Reworking a nanobody against a bacterial hydrolase-domain protein, round by round

The surface to be covered is a shallow, mixed patch built from strand edges and the loops between them. Part of it is greasy, part carries charge of either sign, and exposed backbone runs through it, so a binder has to match several kinds of chemistry at once. The target is a 3-keto-disaccharide hydrolase domain-containing protein from Bacteria, and the chain shown may be only one domain of it.

Target sequence: MAGYQSRIEAGSPAGGPAAQATPPAAPVTLFDGKSLDGWRKLGTANWHIVEDYVEASSGTGFLVTPNAYGNFHLTAEFWTDADANSGIFIRCSNPNEVTAASAYEVNIFDKRPDPQYRTGAIVNVASPKARLDAAGKWNTFEITAEGSRLVVRMNGTLMVDVMDTKFASGPIALQYGAGIVRFRNVKITPR

The binder is a nanobody, a single antibody domain that makes contact mainly through three loops, CDR1, CDR2 and CDR3. Residues are numbered straight along each chain as shown, not by an antibody scheme.

Starting binder sequence: QVQLVESGGSLVQPGGSLRLSCAASGRTSSLQVVGWFRQAPGKEREFVAAIILLFGSTNYADSAKGRFTLSRDNTKNTVYLQMNSLKPDDTAVYYCAADDINDKSRRPEDYEYWGQGTQVTVSS

Backbone model:
Amino acid sequence: MAGYQSRIEAGSPAGGPAAQATPPAAPVTLFDGKSLDGWRKLGTANWHIVEDYVEASSGTGFLVTPNAYGNFHLTAEFWTDADANSGIFIRCSNPNEVTAASAYEVNIFDKRPDPQYRTGAIVNVASPKARLDAAGKWNTFEITAEGSRLVVRMNGTLMVDVMDTKFASGPIALQYGAGIVRFRNVKITPR
Amino acid sequence: QVQLVESGGSLVQPGGSLRLSCAASGRTSSLQVVGWFRQAPGKEREFVAAIILLFGSTNYADSAKGRFTLSRDNTKNTVYLQMNSLKPDDTAVYYCAADDINDKSRRPEDYEYWGQGTQVTVSS
């Protein structure tokens, strides 16, 4: 039986077939700061647009994309106060019930007492490699999902790079849990 | 700060029923999950059931399935564990736990907040 990793063979074939490379997909803007059209609201969070960002400051819940994504590069800008509990959920296997048990949660939670769950973690999968607080400023997450590989960067800093096979596809969800949470410039490049 | 207070523990005969309550106070709007655990004398604390507060969805230990039901009263910040068909093996101190992560975890270490416990005794 061929090994699971037969795709890791070296090198370009010399004189190989003239395969046309498929161009990378262009980035898709999921939230441009103007409208939540297409987004599905779960729960009671008081999402509202201010200038170029969406904000929530009470209730609890999610904004969920209409489409599912498997492999992608996602960027999102976020701002929080010090007390925020939020996150970006990817590959939500149950789009009607978004949980850390049914999706990968990239956490936003500076004050979580257990450091394994602090900002930049993938909850129950990987602890953040660095302590970076989000509060009081705009931050950028870059989240890459390619097969089983999951990579999270915050403001350019590598926070997580792991292999996990639990979830393959599903929508993106933006969480409001506590504090003040803002999102802007949410873009995805399918791969 | 969140405080959890359990109530409803009692002595009951086998086959009987009890309803346990877990009342939350303080900064409760941040809570995402409530779980019930139990600890019999000389045993490790074990998972009983958990409920995701936003969705009302539940997870039960095998020993609880079909006999115990979790529910929530959102207006009172209270979660209930209805326990039916009680057996002597259900005798334990029952603990309410809660956390800010949206997960029906079975592990006690995943819960930040804990009550003091309420004693349930099922005598043969």

On the target, Leu42, Phe62 and Val98 supply greasy surface, Glu97 is negative, Arg112 is positive, and Phe109 and Tyr117 are aromatic. The starting binder lays CDR2 over the greasy part and CDR3 along the charged and aromatic part, while CDR1 reaches Thr60.

Every structure and outcome here is a model prediction, and experiments could show something different. In each round, one or more swaps are made in the parent sequence, meaning the best design so far. A variant predicted to bind better becomes the new parent; otherwise the parent stays. Try answering each question before reading on.

Round 1. The swap is Asp99 to Ala in CDR3. In the parent sequence, Asp99 forms a salt bridge with target Arg112. Claim: the variant and the parent bind the target about equally. True or false?

Result: False; the variant is predicted to bind worse. Ala99 has no lasting contact with the target, and the hydrogen bonds from binder Gln32 to Thr60 and from binder Asp110 to Tyr117 also disappear. The likely reason is that alanine has no charge to pair with Arg112. The parent stays.

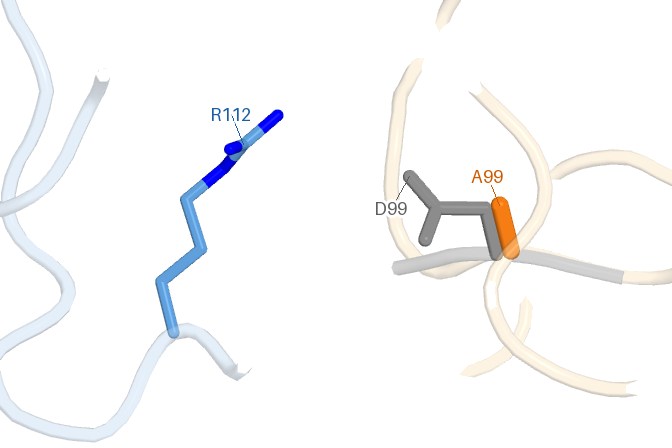
Asp99 to Ala beside target Arg112, with the old side chain in gray, the new one in orange and the target residue in blue. Each close-up shows one of several predicted models, with close polar atoms joined by dashes; the description keeps to bonds found in a majority of the models.

Round 2. The same position is tried with a large aromatic: Asp99 to Phe. Asp99 again starts out paired with target Arg112. How, if at all, is binding predicted to shift?

Result: It shifts downward. Phe99 finds no stable partner on the target, although neighboring binder Ile101 now leans on Arg112. Bulk does not seem to make up for the missing negative charge, which agrees with the alanine result. The parent stays.

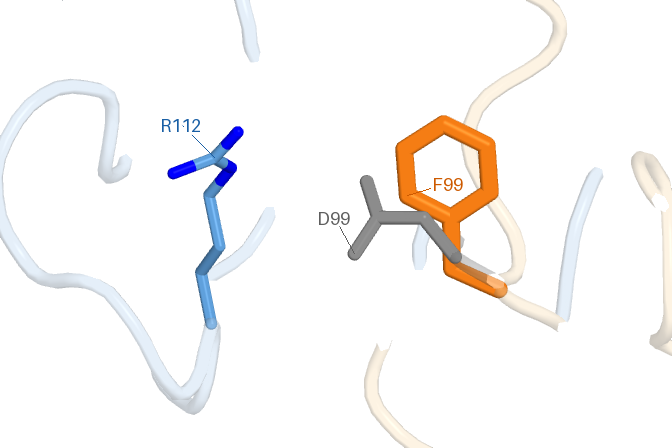
Asp99 to Phe, drawn with target Arg112.

Round 3. Two CDR3 swaps come together: Asn102 to Val and Glu112 to Ala. The side chain of Asn102 hydrogen-bonds to the backbone of target Val98 and rests on Thr99, while its own backbone bonds to the backbone of Ala100. Glu112 lies against target Pro113. Do these swaps tend to improve or spoil predicted binding?

Result: They tend to improve it. Val102 keeps its contact with Thr99 and the backbone bond to Ala100, giving up only the side-chain bond to Val98. Ala112 makes no lasting contact. A nonpolar side chain may suit this spot, but the pair was tested together, so neither swap can claim the gain. This variant becomes the parent sequence.

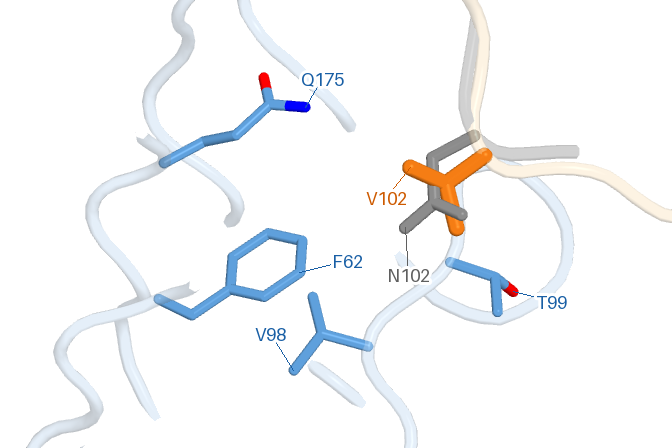
Asn102 to Val, with target Phe62, Val98, Thr99 and Gln175.

Round 4. Three swaps are made: Gln32 to Tyr in CDR1, and Ile101 to Gln and Tyr113 to Leu in CDR3. Gln32 hydrogen-bonds to target Thr60, Ile101 sits against Val123, and Tyr113 only grazes Pro113. Could the set boost the binder's predicted hold on the target?

Result: No, it likely reduces binding, and by a large margin. The whole binder shifts on the surface. Tyr32 now bonds to the backbone of Val98, and Gln101 picks up hydrogen bonds to Asn85, Glu105 and Asn107, but Val102 loses its contacts with Thr99 and Ala100. The new polar bonds apparently do not repay what the shift costs; which swap causes it is unclear. The parent stays.

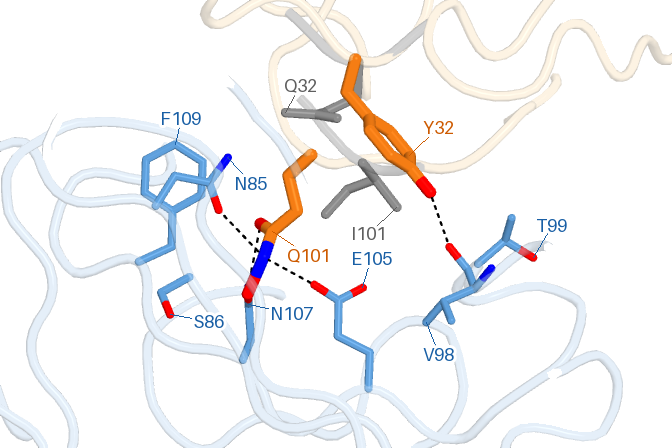
Ile101 to Gln and Gln32 to Tyr, with target Asn85, Ser86, Val98, Thr99, Glu105, Asn107 and Phe109.

Round 5. Attention moves to CDR2, with Phe55 to His and Ser57 to Lys. Phe55 covers target Leu42, Phe62, Glu97 and Val98, and Ser57 hydrogen-bonds to Glu97. Does this make a better or a worse binder, as predicted?

Result: A much worse binder. The model can no longer place it on the target with confidence, so no new contacts can be read. Histidine is more polar than phenylalanine and probably suits the greasy patch less well, though the lysine may share the blame. The parent stays.

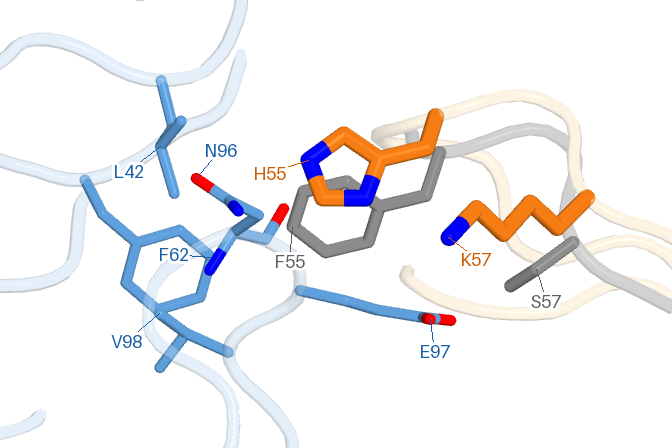
Phe55 to His and Ser57 to Lys, with target Leu42, Phe62, Asn96, Glu97 and Val98.

Round 6. Three swaps are combined: Ser57 to Ile in CDR2, and Val102 to Gln and Asp103 to Met in CDR3. Ser57 hydrogen-bonds to target Glu97, Val102 touches Thr99 and bonds to Ala100 through its backbone, and Asp103 sits lightly near Ala101 and Asn124. Claim: the variant and the parent bind about equally. True or false?

Result: False; the variant is predicted to bind far worse. Yet Gln102 adds contact with Phe62 and a bond to the backbone of Val98, Met103 reaches Tyr117, and Ile57 rests on Glu97. On the other side of the ledger, binder Lys104 loses its salt bridge with Glu97. The contacts do not explain so large a drop, and the swaps cannot be told apart. The parent stays.

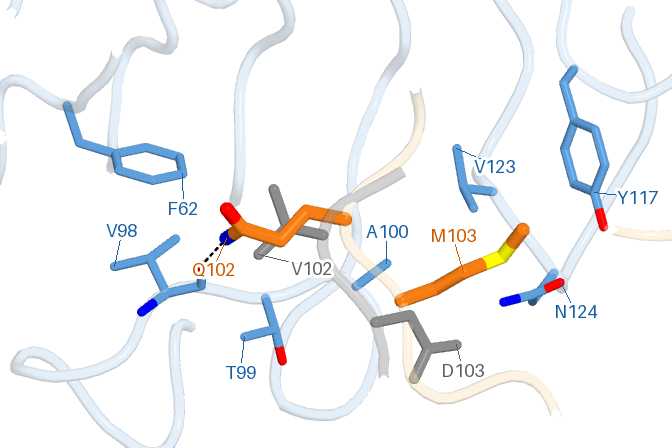
Val102 to Gln and Asp103 to Met, with target Phe62, Val98, Thr99, Ala100, Tyr117, Val123 and Asn124.

Round 7. The swaps are Phe55 to Glu in CDR2 and Val102 to Leu in CDR3. Phe55 still covers target Leu42, Phe62, Glu97 and Val98; Val102 still touches Thr99 and bonds to Ala100. How is binding predicted to shift?

Result: It shifts sharply downward, and the binder's placement becomes unreliable. A negative side chain is a poor match for a greasy patch with Glu97 at its side, which probably matters here. What leucine does at 102 stays hidden behind the other swap. The parent stays.

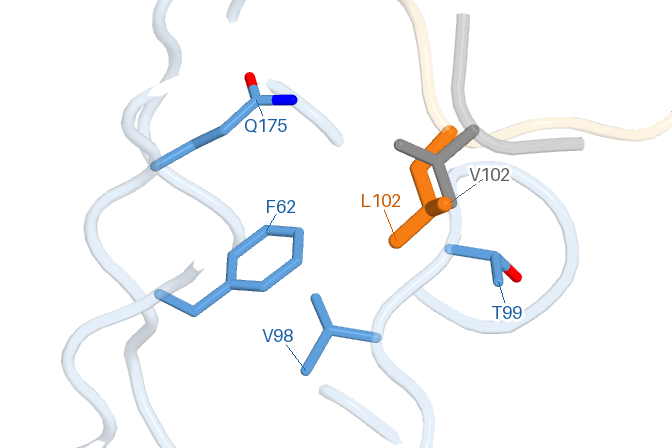
Val102 to Leu, with target Phe62, Val98, Thr99 and Gln175.

Round 8. Three swaps arrive together: Ser30 to Thr in CDR1, and Asp100 to Pro and Asp110 to Arg in CDR3. Ser30 lightly meets target Asn85, Gly177 and Ala178. Asp100 bonds to Asn85 through its backbone and lies on Phe109. Asp110 has no lasting contact in this parent. Do the swaps tend to improve or spoil predicted binding?

Result: They tend to improve it. Pro100 keeps both of the old contacts, and Thr30 stays in light touch, now with Phe109 as well. Arg110 gains the most: it lies on Tyr117, hydrogen-bonds to Tyr117 and Asn124, and bonds to Arg112 through its backbone. The longer side chain's reach may help, but no swap is isolated. This variant becomes the parent sequence.

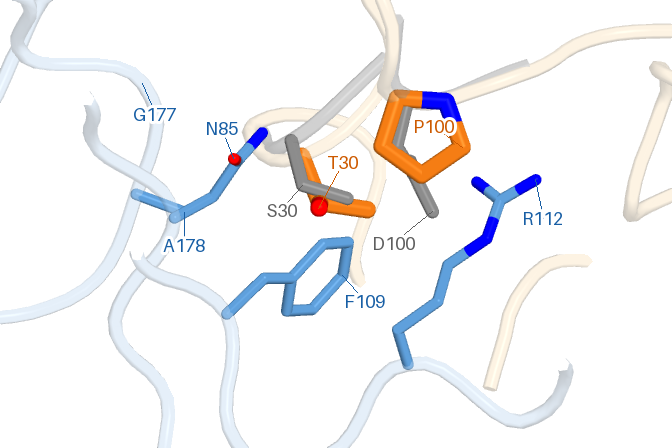
Asp100 to Pro and Ser30 to Thr, with target Asn85, Phe109, Arg112, Gly177 and Ala178.

Round 9. The swaps are Thr30 to Val in CDR1, Phe55 to Val in CDR2 and Ile101 to Phe in CDR3. Thr30 brushes target Asn85, Phe109, Gly177 and Ala178; Phe55 holds its greasy patch; Ile101 sits against Tyr117 and Val123. Could the set boost predicted binding?

Result: No, it likely reduces binding by a large margin, with no trustworthy placement left to inspect. Valine is nonpolar but much smaller than phenylalanine, so it may cover too little at 55. The other swaps could contribute too. The parent stays.

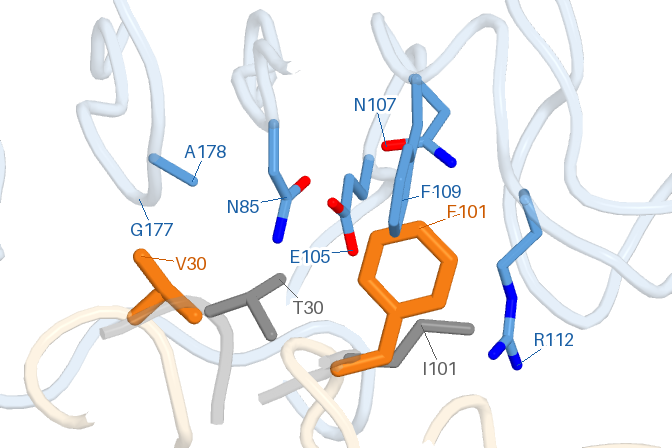
Ile101 to Phe and Thr30 to Val, with target Asn85, Glu105, Asn107, Phe109, Arg112, Gly177 and Ala178.

Round 10. A single swap in CDR3: Pro100 to Phe. Pro100 bonds to target Asn85 through its backbone and rests on Phe109. Does this make a better or a worse binder, as predicted?

Result: A worse binder. Phe100 stays on Phe109 and spreads onto Arg112 and Pro113, but the backbone bond to Asn85 is gone, as is the one from binder Arg110 to Arg112. Extra aromatic surface seems not to repay those lost bonds. The parent stays.

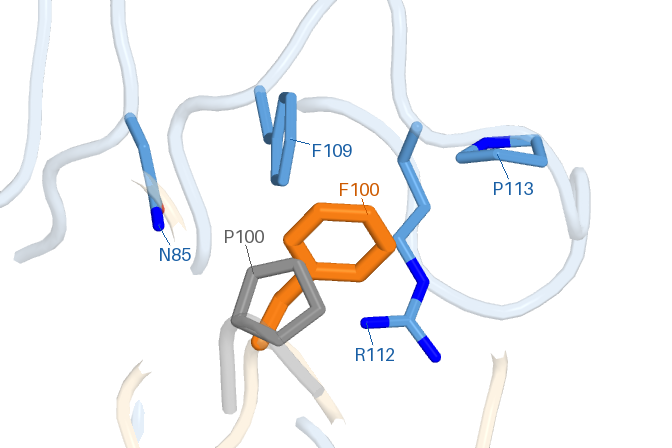
Pro100 to Phe, with target Asn85, Phe109, Arg112 and Pro113.

Round 11. Another single CDR3 swap, Ala112 to Glu, puts back the residue found in the starting binder. Ala112 has only a faint contact with target Arg112. Claim: the variant and the parent bind about equally. True or false?

Result: False; the variant is predicted to bind better. Glu112 forms a salt bridge with target Arg112 and lies against Pro113, while binder Lys104 lets go of Glu97. Opposite charges meeting at Arg112 are the likely reason. This variant becomes the parent sequence.

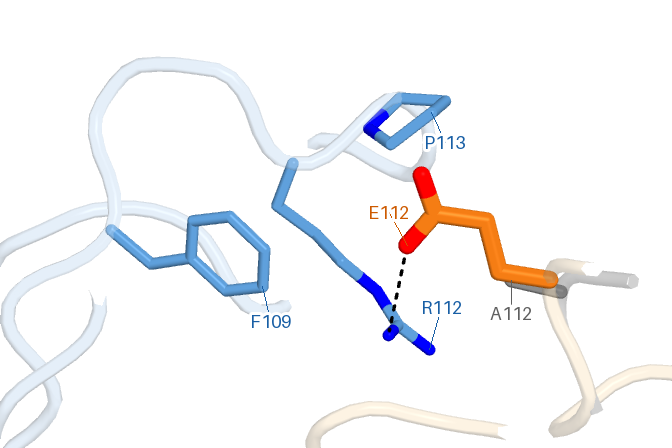
Ala112 to Glu, with target Phe109, Arg112 and Pro113.

Round 12. CDR2 is tested alone, with Phe55 to Asn. Phe55 covers target Leu42, Phe62, Glu97 and Val98. How is binding predicted to shift?

Result: It shifts sharply downward, and the model gives no dependable placement. With nothing else changed, the loss belongs to this swap. Asparagine is small and polar, so it probably cannot replace a broad greasy ring. The parent stays.

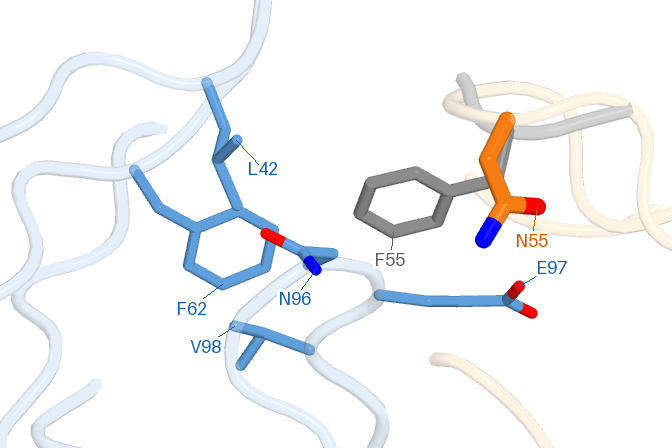
Phe55 to Asn, laid onto the earlier design's pose, with target Leu42, Phe62, Asn96, Glu97 and Val98.

Round 13. Two CDR1 swaps are paired: Arg27 to Phe and Gln32 to Asn. Arg27 passes close to target Asp83, and Gln32 hydrogen-bonds to Thr60. Do they tend to improve or spoil predicted binding?

Result: They tend to spoil it. Asn32 keeps the bond to Thr60, but Phe27 has no lasting contact, and binder Pro100 loses its backbone bond to Asn85. Losing a positive charge near Asp83 may hurt, though the pair is not separated. The parent stays.

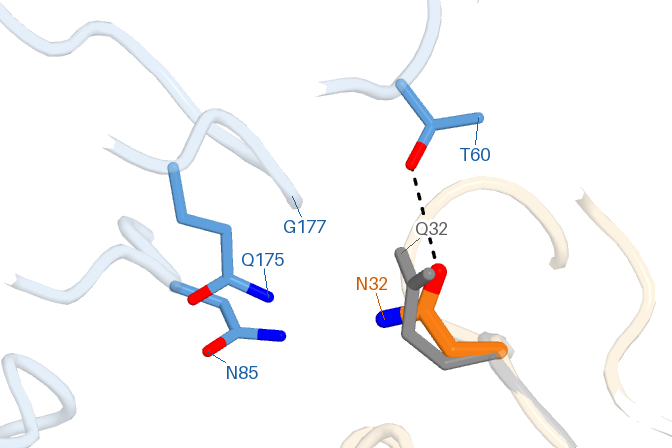
Gln32 to Asn, with target Thr60, Asn85, Gln175 and Gly177.

Round 14. The swaps are Ser29 to Ala in CDR1, Leu54 to Arg in CDR2 and Val102 to Leu in CDR3. Ser29 lightly meets target Gly59 and Gly177, Leu54 rests on Gly43 and Phe62, and Val102 holds Thr99 and Ala100. Could the set boost predicted binding?

Result: No, it likely reduces binding by a large margin, and the placement is lost. A charged arginine where leucine met Phe62 is a plausible cause, but the three swaps were not tried apart. The parent stays.

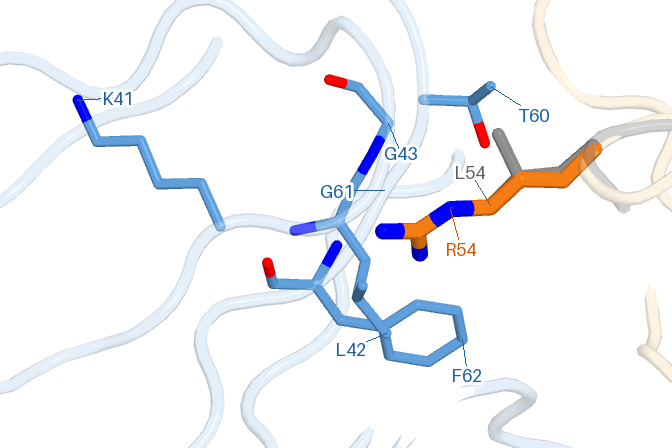
Leu54 to Arg, laid onto the earlier design's pose, with target Lys41, Leu42, Gly43, Thr60, Gly61 and Phe62.

Round 15. A single swap, Phe55 to Lys, puts a positive charge near target Glu97. Phe55 covers Leu42, Phe62, Glu97 and Val98. Does this make a better or a worse binder, as predicted?

Result: A much worse binder, again without a reliable placement. The chance of pairing with Glu97 evidently does not rescue it; the greasy patch probably needs a nonpolar ring more than a charge. The parent stays.

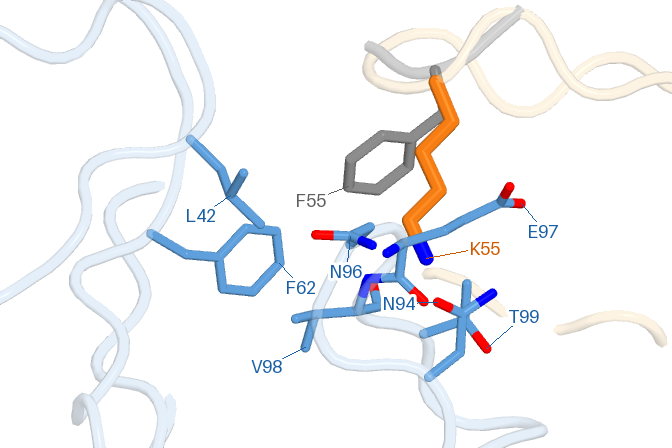
Phe55 to Lys, laid onto the earlier design's pose, with target Leu42, Phe62, Asn94, Asn96, Glu97, Val98 and Thr99.

Round 16. The neighboring residue gets the same treatment: Leu54 to Lys, alone. Leu54 rests on target Gly43 and Phe62. Claim: the variant and the parent bind about equally. True or false?

Result: False; the variant is predicted to bind far worse, and it cannot be placed with confidence. Lysine's charge likely sits badly where leucine met Phe62. The parent stays.

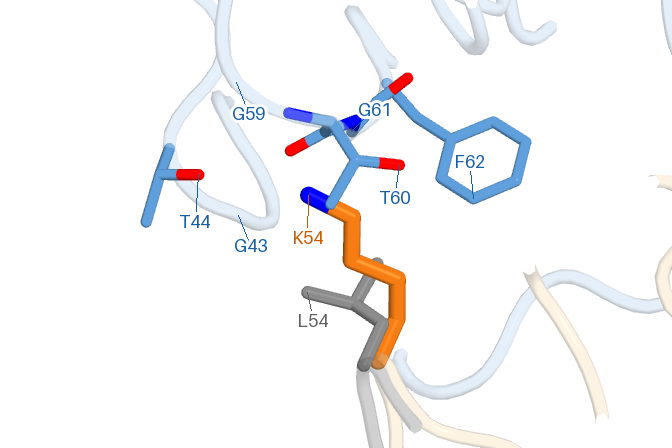
Leu54 to Lys, laid onto the earlier design's pose, with target Gly43, Thr44, Gly59, Thr60, Gly61 and Phe62.

Round 17. The swaps are Leu54 to Val in CDR2 and Asp103 to Glu in CDR3. Leu54 rests on target Gly43 and Phe62, and Asp103 hydrogen-bonds to Asn124. How is binding predicted to shift?

Result: It shifts downward. Glu103 keeps the bond to Asn124 and touches Ala101, and salt bridges form from binder Arg27 to Asp83 and from binder Lys104 to Glu97. Val54, however, meets Thr60 instead of Gly43 and Phe62. The shorter side chain may give up useful greasy contact, though the swap at 103 could also matter. The parent stays.

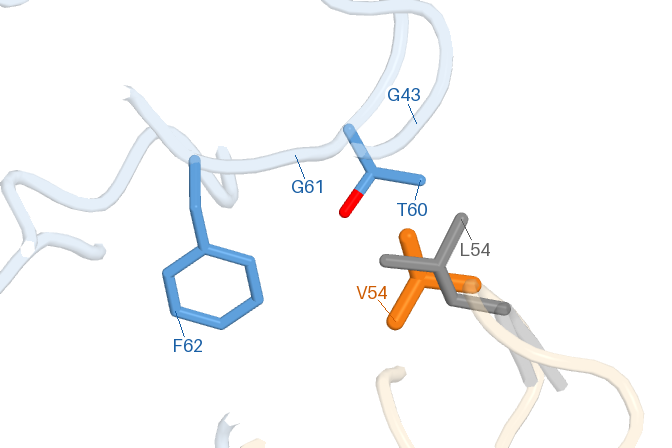
Leu54 to Val, with target Gly43, Thr60, Gly61 and Phe62.

That was the last round. The best design overall is the parent sequence set in round 11, predicted to bind far better than the starting binder. It differs from the start by Thr30, Pro100, Val102 and Arg110, and the model places it with confidence.

Final binder sequence: QVQLVESGGSLVQPGGSLRLSCAASGRTSTLQVVGWFRQAPGKEREFVAAIILLFGSTNYADSAKGRFTLSRDNTKNTVYLQMNSLKPDDTAVYYCAADPIVDKSRRPERYEYWGQGTQVTVSS

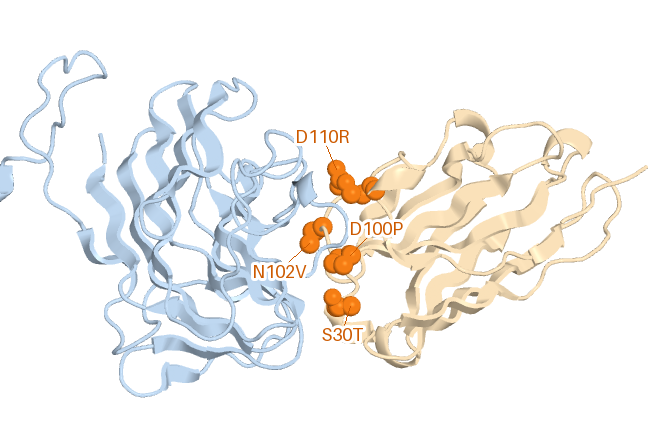
The whole final complex, with the target in pale blue, the binder in pale orange, and side chains that differ from the start as orange spheres.

What does this target want from a binder? The predictions favor a greasy anchor in CDR2 first of all. Position 55 calls for phenylalanine over target Leu42, Phe62 and Val98: asparagine and lysine each fail badly there alone, and histidine, glutamate and valine fail in combinations. Next to it, position 54 favors leucine against Phe62. Lysine alone is much worse, arginine does badly in company, and even valine belongs to a losing pair.

Target Arg112 favors negative partners. Asp99 is worth keeping, since both alanine and phenylalanine weaken predicted binding, and Glu112 beats alanine when tested alone in the later parent. Position 100 favors proline over phenylalanine, with the backbone bond to Asn85 kept. Whether proline beats the original aspartate by itself is untested.

Other lessons are softer. Val102 and Arg110 each entered with a winning group, so their own shares are unknown; glutamine and leucine at 102 appear only in losing groups. Gln32, Ser57, Ile101 and Asp103 touch the target and have no winning replacement here, but none was tested alone.

The predictions advise against putting charge or small polar groups on the greasy patch, and against removing the negative charges that face Arg112. They also warn against judging a swap by its new contacts alone, because several losing variants gain some.